The target was SPRY domain-containing SOCS box protein 3 from Trichoplax: MVATCAIGPIQEAFPDNWTWNIDDKSPDVELCSRREGAYFYTDPVIDSTGTAAVRGSKGFDRGLHYWEVTLCEPTFGSSVMVGVGTKKAKLRTNNYEYIDILGTDCESWGLNYKGYLFHNGRPTKFTDTFYAGTTIGVLLDMNVGKLSYFKNGSFLGTAFDDLLDINSELYPMIASTAAESEMQLGIRGSKFVSLEDLCRRTVRRYVDYANIDKLCLPQPIRNELKVL

The starting binder was a nanobody: QVKLEESGGGLVQAGGSLRLSCAASERLSSDAAMAWFRQAPGAEREFVAVIININGDTYYADSVKGRFTISRDNAKVTVYLQMNNLKREDTAVYFCAVGRANLPLGLDFIYIYWGQGTQVTVSS

This is the structural model for those sequences.
């Protein structure tokens, strides 16, 4: 038995190995470091629309997911963003534009380096400006539909709390308007709660121990609730 | 690689005290964080306390602040959890864990090494 697996109420945690997706990026992103590093070419002499983006190789529709993105070089653009989006989220503009592309519509959500959150084109001040050397942690909870951010390990807050409404997988995303900027993917981890365990925990939240035997449930299920 | 072994659990009356120990099988790096988590019957595993190896900084869950104290020996091989003024709500299996200091320290699934757990039961 793996020593820490299957202890008590089951939450299975395991490392993730997804990377930035070489087949799911704007042309002005170059991937390096086994596709964990992203280098942005938003120079006007290259085939660029001024804003560049890439999606992660793995989408999430359930579970708890954490990943880190480090801003490696001084950023000199109008926008550098970390967030999530669907497969439909824009990776570039139709025009040559320098924009906060994550959160321009309903398909993505983002935090830019100036501390603003974006979704449906709506900016909201969330935190202070952050700079090169900062590691941004992203916590995506698809069990309850929440997106939260961390700065160098410190909790910044819950940015969005109704992500389940989109009924779609969400992918990690990064974007930049800063020529020669670099972002590095760091630690990644996931944790799943089985549907059965989630249901039992929900019932136990609203039903006191003394009332479990009053439920119209099979005896094995009632016995499980009593040990919760 | 690193093995963690908890001890010091047991049965105690409400208002009493216990001291948990967690011994690591080898010396931990300066960038390690050593933490205690607990899991009560029917609950998610929750953060209790953490100590940062390099500087000794400590952080606590609100539910135990002022009652529990995390500490370590000078060799930084053993971490302790002094639990005072114990309540029935403190009844749980307590786990020792090790991870990197520069991570969100309250999130259990990012910790690398885990002990087997030790039962603490608070009666009355």
């Amino acid at each position: 038995m793996v020593a820490t697996c299957a202890i008590g109420p089951i939450q299975e945690a395991f490392p993730d190995n997804w990377t930035w997706n070489i087949d799911d990026k704007s042309p002005d992103v170059e991937l390096c470091s086994r596709r964990e590093g992203a280098y942005f070419y938003t120079d006007p002499v290259i085939d660029s629309t001024g804003t560049a983006a890439v999606r992660g190789s793995k989408g999430f529709d359930r579970g708890l997911h954490y990943w880190e993105v480090t801003l490696c070089e001084p950023t000199f653009g109008s926008s550098v963003m970390v967030g999530v989006g669907t497969k439909k989220a824009k990776l570039r503009t139709n025009n040559y534009e320098y924009i906060d592309i994550l959160g321009t519509d309903c398909e993505s959500w983002g935090l830019n380096y100036k501390g603003y959150l974006f979704h449906n084109g709506r900016p909201t001040k969330f935190t202070d400006t952050f700079y090169a050397g900062t590691t941004i942690g992203v916590l995506l909870d698809m069990n309850v539909g929440k997106l939260s951010y961390f700065k160098n390990g410190s909790f910044l807050g819950t940015a969005f709390d109704d992500l389940l409404d989109i009924n779609s997988e969400l992918y990690p995303m990064i974007a930049s308007t800063a020529a020669e900027s670099e972002m590095q993917l760091g630690i990644r981890g996931s944790k799943f709660v089985s549907l059965e365990d989630l249901c039992r925990r929900t019932v136990r939240r609203y039903v006191d121990y003394a009332n479990i035997d009053k439920l119209c449930l099979p005896q094995p299920i009632r016995n499980e609730l009593k040990v919760l | 690689q690193v093995k963690l072994e908890e001890s010091g659990g047991g049965l105690v009356q409400a208002g009493g005290s216990l001291r948990l120990s967690c011994a690591a099988s080898e010396r931990l790096s300066s960038d390690a964080a050593m933490a205690w988590f607990r899991q009560a019957p029917g609950a998610e595993r929750e953060f209790v306390a953490v100590i940062i190896n390099i500087n000794g900084d400590t952080y606590y869950a609100d539910s135990v602040k002022g009652r529990f104290t995390i500490s370590r020996d000078n060799a930084k091989v053993t971490v302790y959890l002094q639990m005072n003024n114990l309540k029935r709500e403190d009844t749980a299996v307590y786990f020792c864990a090790v991870g990197r200091a520069n991570l969100p320290l309250g999130l259990d699934f990012i910790y690398i090494y885990w002990g087997q757990g030790t039962q603490v039961t608070v009666s009355s």

Let's begin with the site, numbering each chain sequentially rather than by an antibody scheme. The nanobody's CDR3 loop lay across the target's strands, with binder residues P104, L107, F109 and I110 gathered around target Y66, and binder L103 against target I187. Two salt bridges accompanied this nonpolar patch, binder R100 to target E68 and binder D108 to target K191. In the framework, E44 rested against R201 on a target helix.

Each variant was compared with the baseline, meaning the best design up to that point. All structures and outcomes here were predicted by computer, and none was tested experimentally.

## Variant 1: D108G

The binder edit D108G was predicted to destabilize the complex severely. The aspartate had paired with target K191, and with glycine there the nanobody could not be placed reliably. Glycine removed the charge and probably loosened the loop too, so either could have mattered. The starting design remained the baseline.

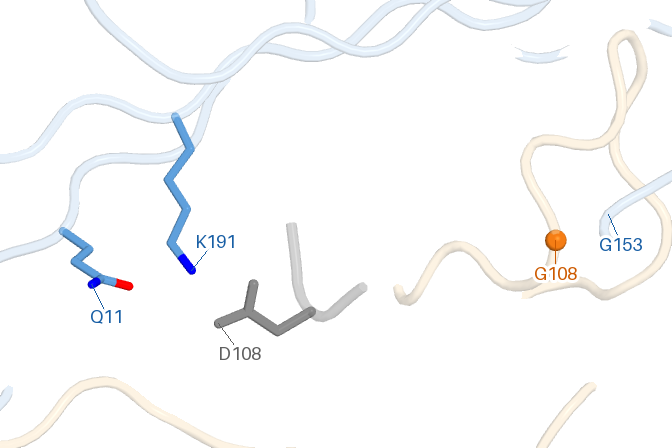
D108G is overlaid on the earlier pose, with the old side chain in gray, the new residue in orange and target Q11, G153 and K191 in blue. Dashes in these pictures mark polar contacts in a single prediction; a bond that most other predictions lack is treated as absent in the text.

## Variant 2: R100Y

For R100Y, the predicted effect was strongly negative. Arginine had formed the salt bridge to target E68, whereas the variant had no dependable binding geometry. A neutral, rigid ring presumably could not stand in for a long, positively charged side chain, and the edit was dropped.

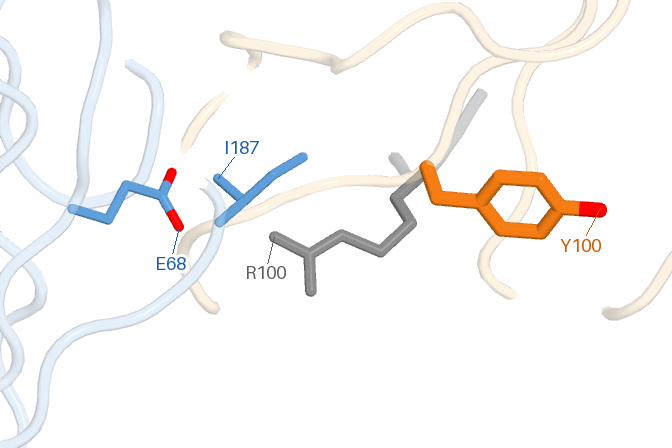
R100Y is overlaid on the earlier pose beside target E68 and I187.

## Variant 3: N102G

N102G was computed to be highly favorable, and this variant became the baseline. Asparagine had only brushed target E68 and G153, and glycine was just as lightly engaged with N152 and G153. But the nanobody shifted, bringing its P104 against target G153. The benefit may therefore have come from the way this version of the loop settled, more than from contacts at position 102 itself.

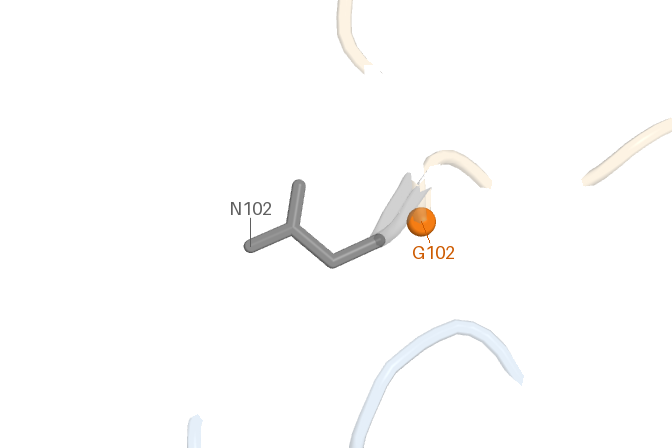
N102G is shown with no target residue near enough to be drawn.

## Variant 4: D108A

With D108A, the nanobody was predicted to bind more weakly, so the aspartate stayed. The salt bridge to target K191 disappeared, alanine found no lasting partner, and the binder moved. Alanine is less flexible than glycine, yet both lost ground here, which pointed to the missing charge as a shared cause.

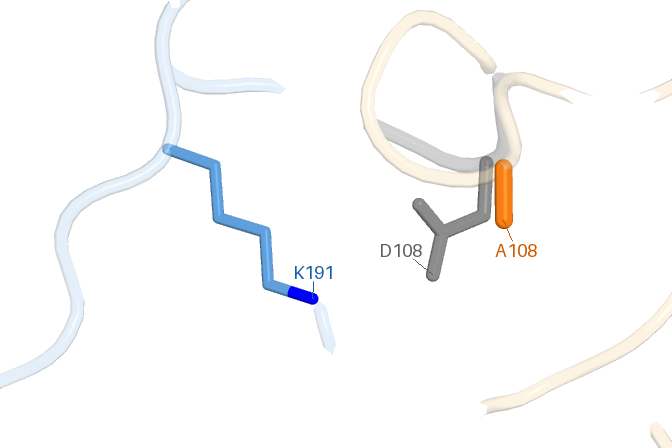
D108A is shown beside target K191.

## Variant 5: L103M

L103M was predicted to stabilize the complex and joined N102G in the baseline. Methionine lay against target I187, as leucine had, but the interface rearranged. Binder I110 now reached I187 too, while binder L107 let go of target L139 and F150. Perhaps the longer, more pliable side chain allowed a better fit around I187 that outweighed those losses.

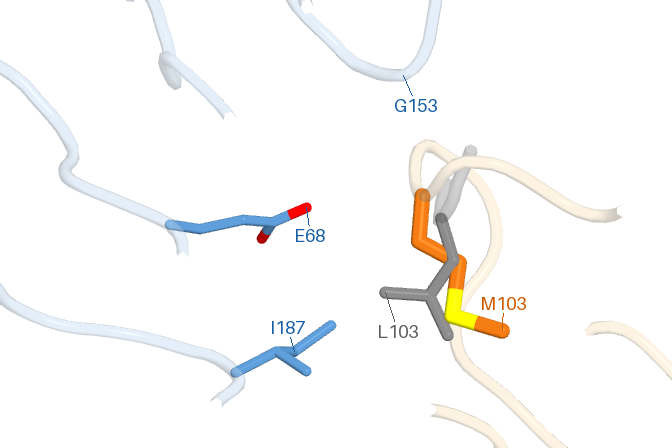
L103M is shown with target E68, G153 and I187.

## Variant 6: R100L

The R100L variant was predicted to bind far more weakly and was set aside. In this baseline, arginine both paired with target E68 and leaned on I187. With leucine, no convincing arrangement emerged. Taken together with the tyrosine result, this suggested that nonpolar bulk could not replace the charge.

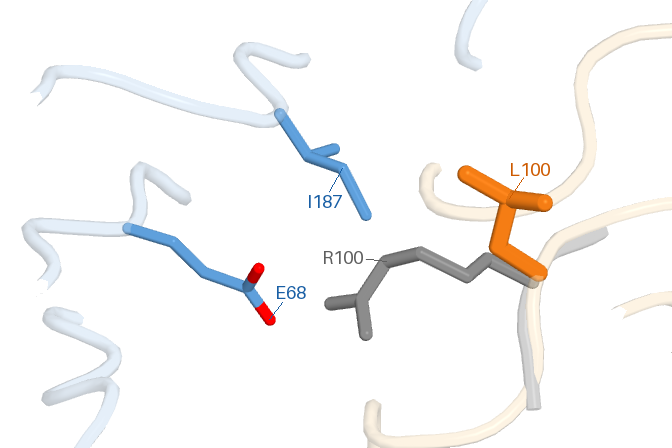
R100L is superimposed on the earlier pose near target E68 and I187.

## Variant 7: M103N

M103N had a large negative predicted effect, and methionine was retained. It had covered target I187, but with asparagine the binder's position became uncertain. Leucine and methionine both offered a greasy surface to that isoleucine, and a short polar amide was probably a poor match for it.

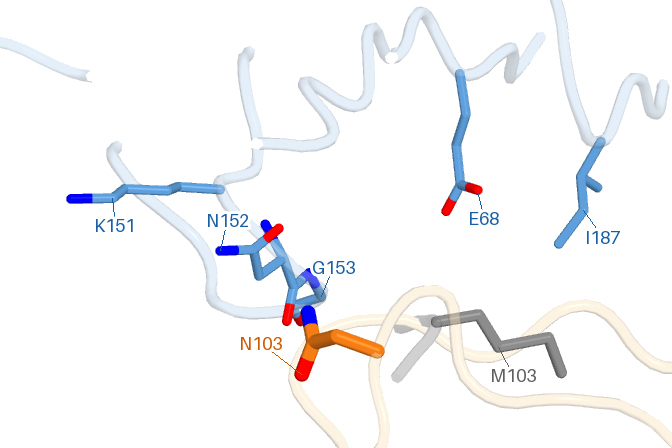
M103N is laid onto the earlier pose among target E68, K151, N152, G153 and I187.

## Variant 8: L107I, I110L, Y111F and Y113I

Together, L107I, I110L, Y111F and Y113I were computed to be very unfavorable, and none was kept. As the binder shifted, its residue 107 traded target Y66 for F150, while residue 110 still touched Y66 and I187. Binder positions 111 and 113 had no persistent contact before or after. Thinner packing around Y66 was one possible cause, but no single edit could be blamed.

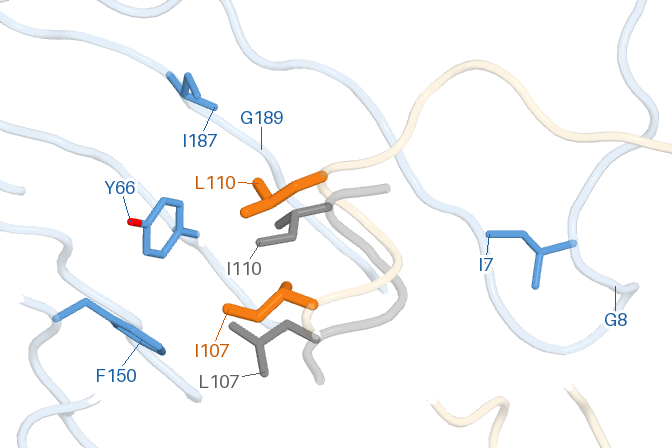
I110L and L107I are shown with nearby target residues, including Y66, F150 and I187.

## Variant 9: R100Q, G102A, D108E and Y111R

The combination of R100Q, G102A, D108E and Y111R was predicted to destabilize the complex greatly, leaving the baseline unchanged. Beforehand, binder R100 and D108 had held their salt bridges, G102 had made a backbone hydrogen bond to the backbone of target G153, and Y111 had lacked a steady partner. Afterward, there was no trustworthy model of the interface. Losing the arginine fitted the earlier results, although the other edits could also have contributed.

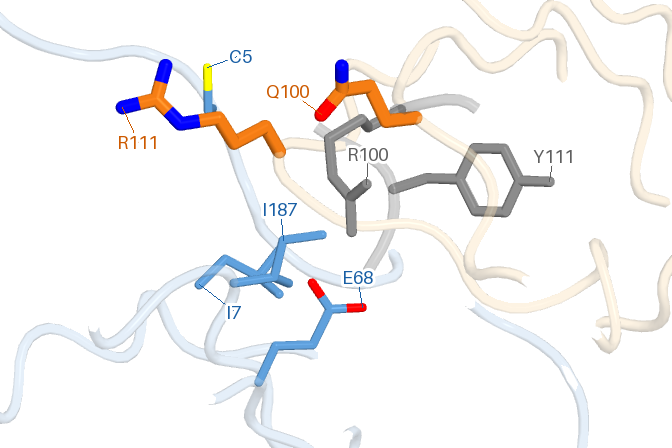
R100Q and Y111R are overlaid on the earlier pose with target C5, I7, E68 and I187.

## Variant 10: I110M

For I110M, the predicted effect was sharply negative, so isoleucine stayed. Methionine kept the contacts with target Y66 and I187 and added R188 and G189 as the binder moved. Notice that touching more of the target did not help. The compact, branched isoleucine may have seated the loop better, but the contacts alone did not explain the loss.

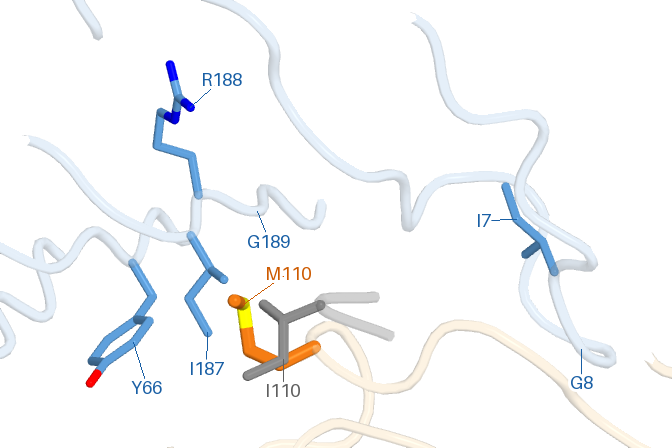
I110M is shown with its target neighbors, including Y66, I187, R188 and G189.

## Variant 11: Y111V

Y111V was computed to be strongly unfavorable and was discarded. The tyrosine had made no stable contact with the target, yet with valine the nanobody could not be positioned with confidence. No lost contact accounted for that. Possibly the aromatic ring supported the shape of CDR3 from within the binder.

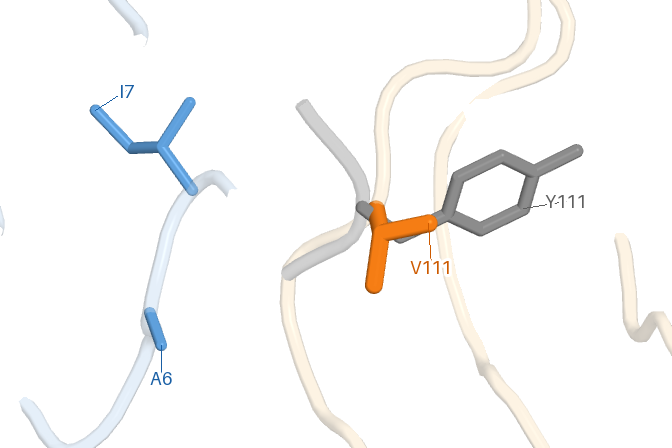
Y111V is superimposed on the earlier pose beside target A6 and I7.

## Variant 12: R27S, I54S, G102N and I112A

A variant carrying R27S, I54S, G102N and I112A was predicted to bind more tightly, and all four edits entered the baseline. Positions 27 in CDR1 and 54 in CDR2 had no lasting target contact in either form. The binder shifted, and residue 112, previously unengaged, grazed target I10 and A13. Position 102 exchanged its backbone hydrogen bond for light contact with target E68, N152 and G153.

This reversed the earlier N102G, so glycine was evidently not required in this setting. Whether asparagine helped, or the other edits paid for its return, could not be separated.

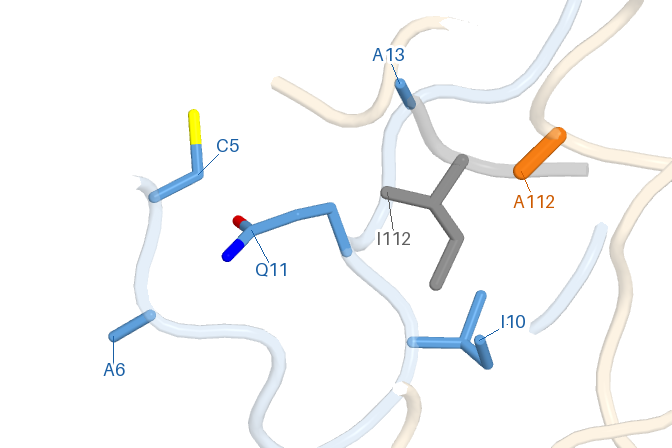
I112A is shown with target C5, A6, I10, Q11 and A13.

## Variant 13: L28P, S29Y, A32G and P104V

L28P, S29Y, A32G and P104V were jointly predicted to destabilize the complex substantially and were not carried forward. In CDR1, residue 28 remained without a steady contact, residue 29 lost its faint touch on target P9 and I10, and residue 32 no longer brushed I10. Valine at 104 kept proline's contacts with target Y66 and F150 but lost G153.

The binder also moved, breaking the bridge from its R100 to target E68 and one that its E44 had by then formed with target K191. A reshaped loop could have disturbed these pairs, though the responsible edit was not isolated.

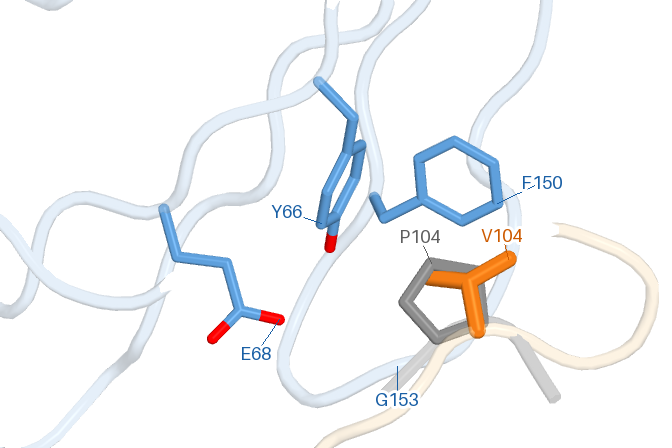
P104V is shown with target Y66, E68, F150 and G153.

## Variant 14: F109V

With F109V, the nanobody was predicted to bind much more weakly, and the baseline stood. Phenylalanine had spanned target L64, Y66, G189, S190 and K191, while the valine variant had no well-defined placement. Valine was nonpolar too, but probably too small to cover that surface.

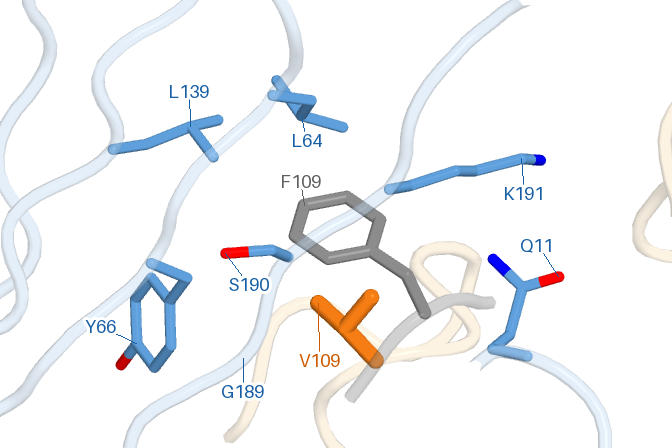
F109V is laid onto the earlier pose among target residues including L64, Y66, G189, S190 and K191.

## What the target favored

The best design overall was variant 12: QVKLEESGGGLVQAGGSLRLSCAASESLSSDAAMAWFRQAPGAEREFVAVIINSNGDTYYADSVKGRFTISRDNAKVTVYLQMNNLKREDTAVYFCAVGRANMPLGLDFIYAYWGQGTQVTVSS

It differed from the start by R27S, I54S, L103M and I112A. It was predicted to bind much more tightly than the starting nanobody, with a confidently modelled interface.

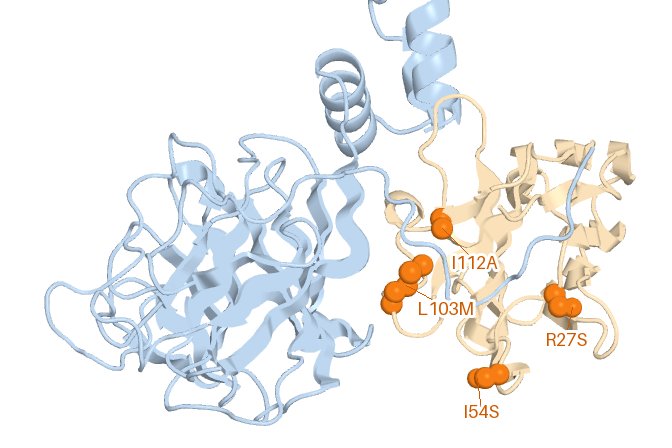
The whole final complex is shown with the target in pale blue, the binder in pale orange and the side chains that differ from the start as orange spheres.

So what did this target want? The predictions favored a nonpolar CDR3 surface over target Y66 and I187. On the binder, that meant a large aromatic at 109, flexible methionine at 103 and branched isoleucine at 110. P104 and L107 completed the patch, though they were only changed alongside other residues. The predictions also favored complementary charges, with arginine at 100 facing target E68 and aspartate at 108 facing target K191, joined there by framework E44.

Position 102 could be glycine or asparagine, depending on its company. The edits to avoid, by these predictions, were removing the charge at 100 or 108, putting a short polar group at 103, shrinking 109, lengthening 110 to methionine, and swapping Y111 for valine, even though that tyrosine had no steady hold on the target.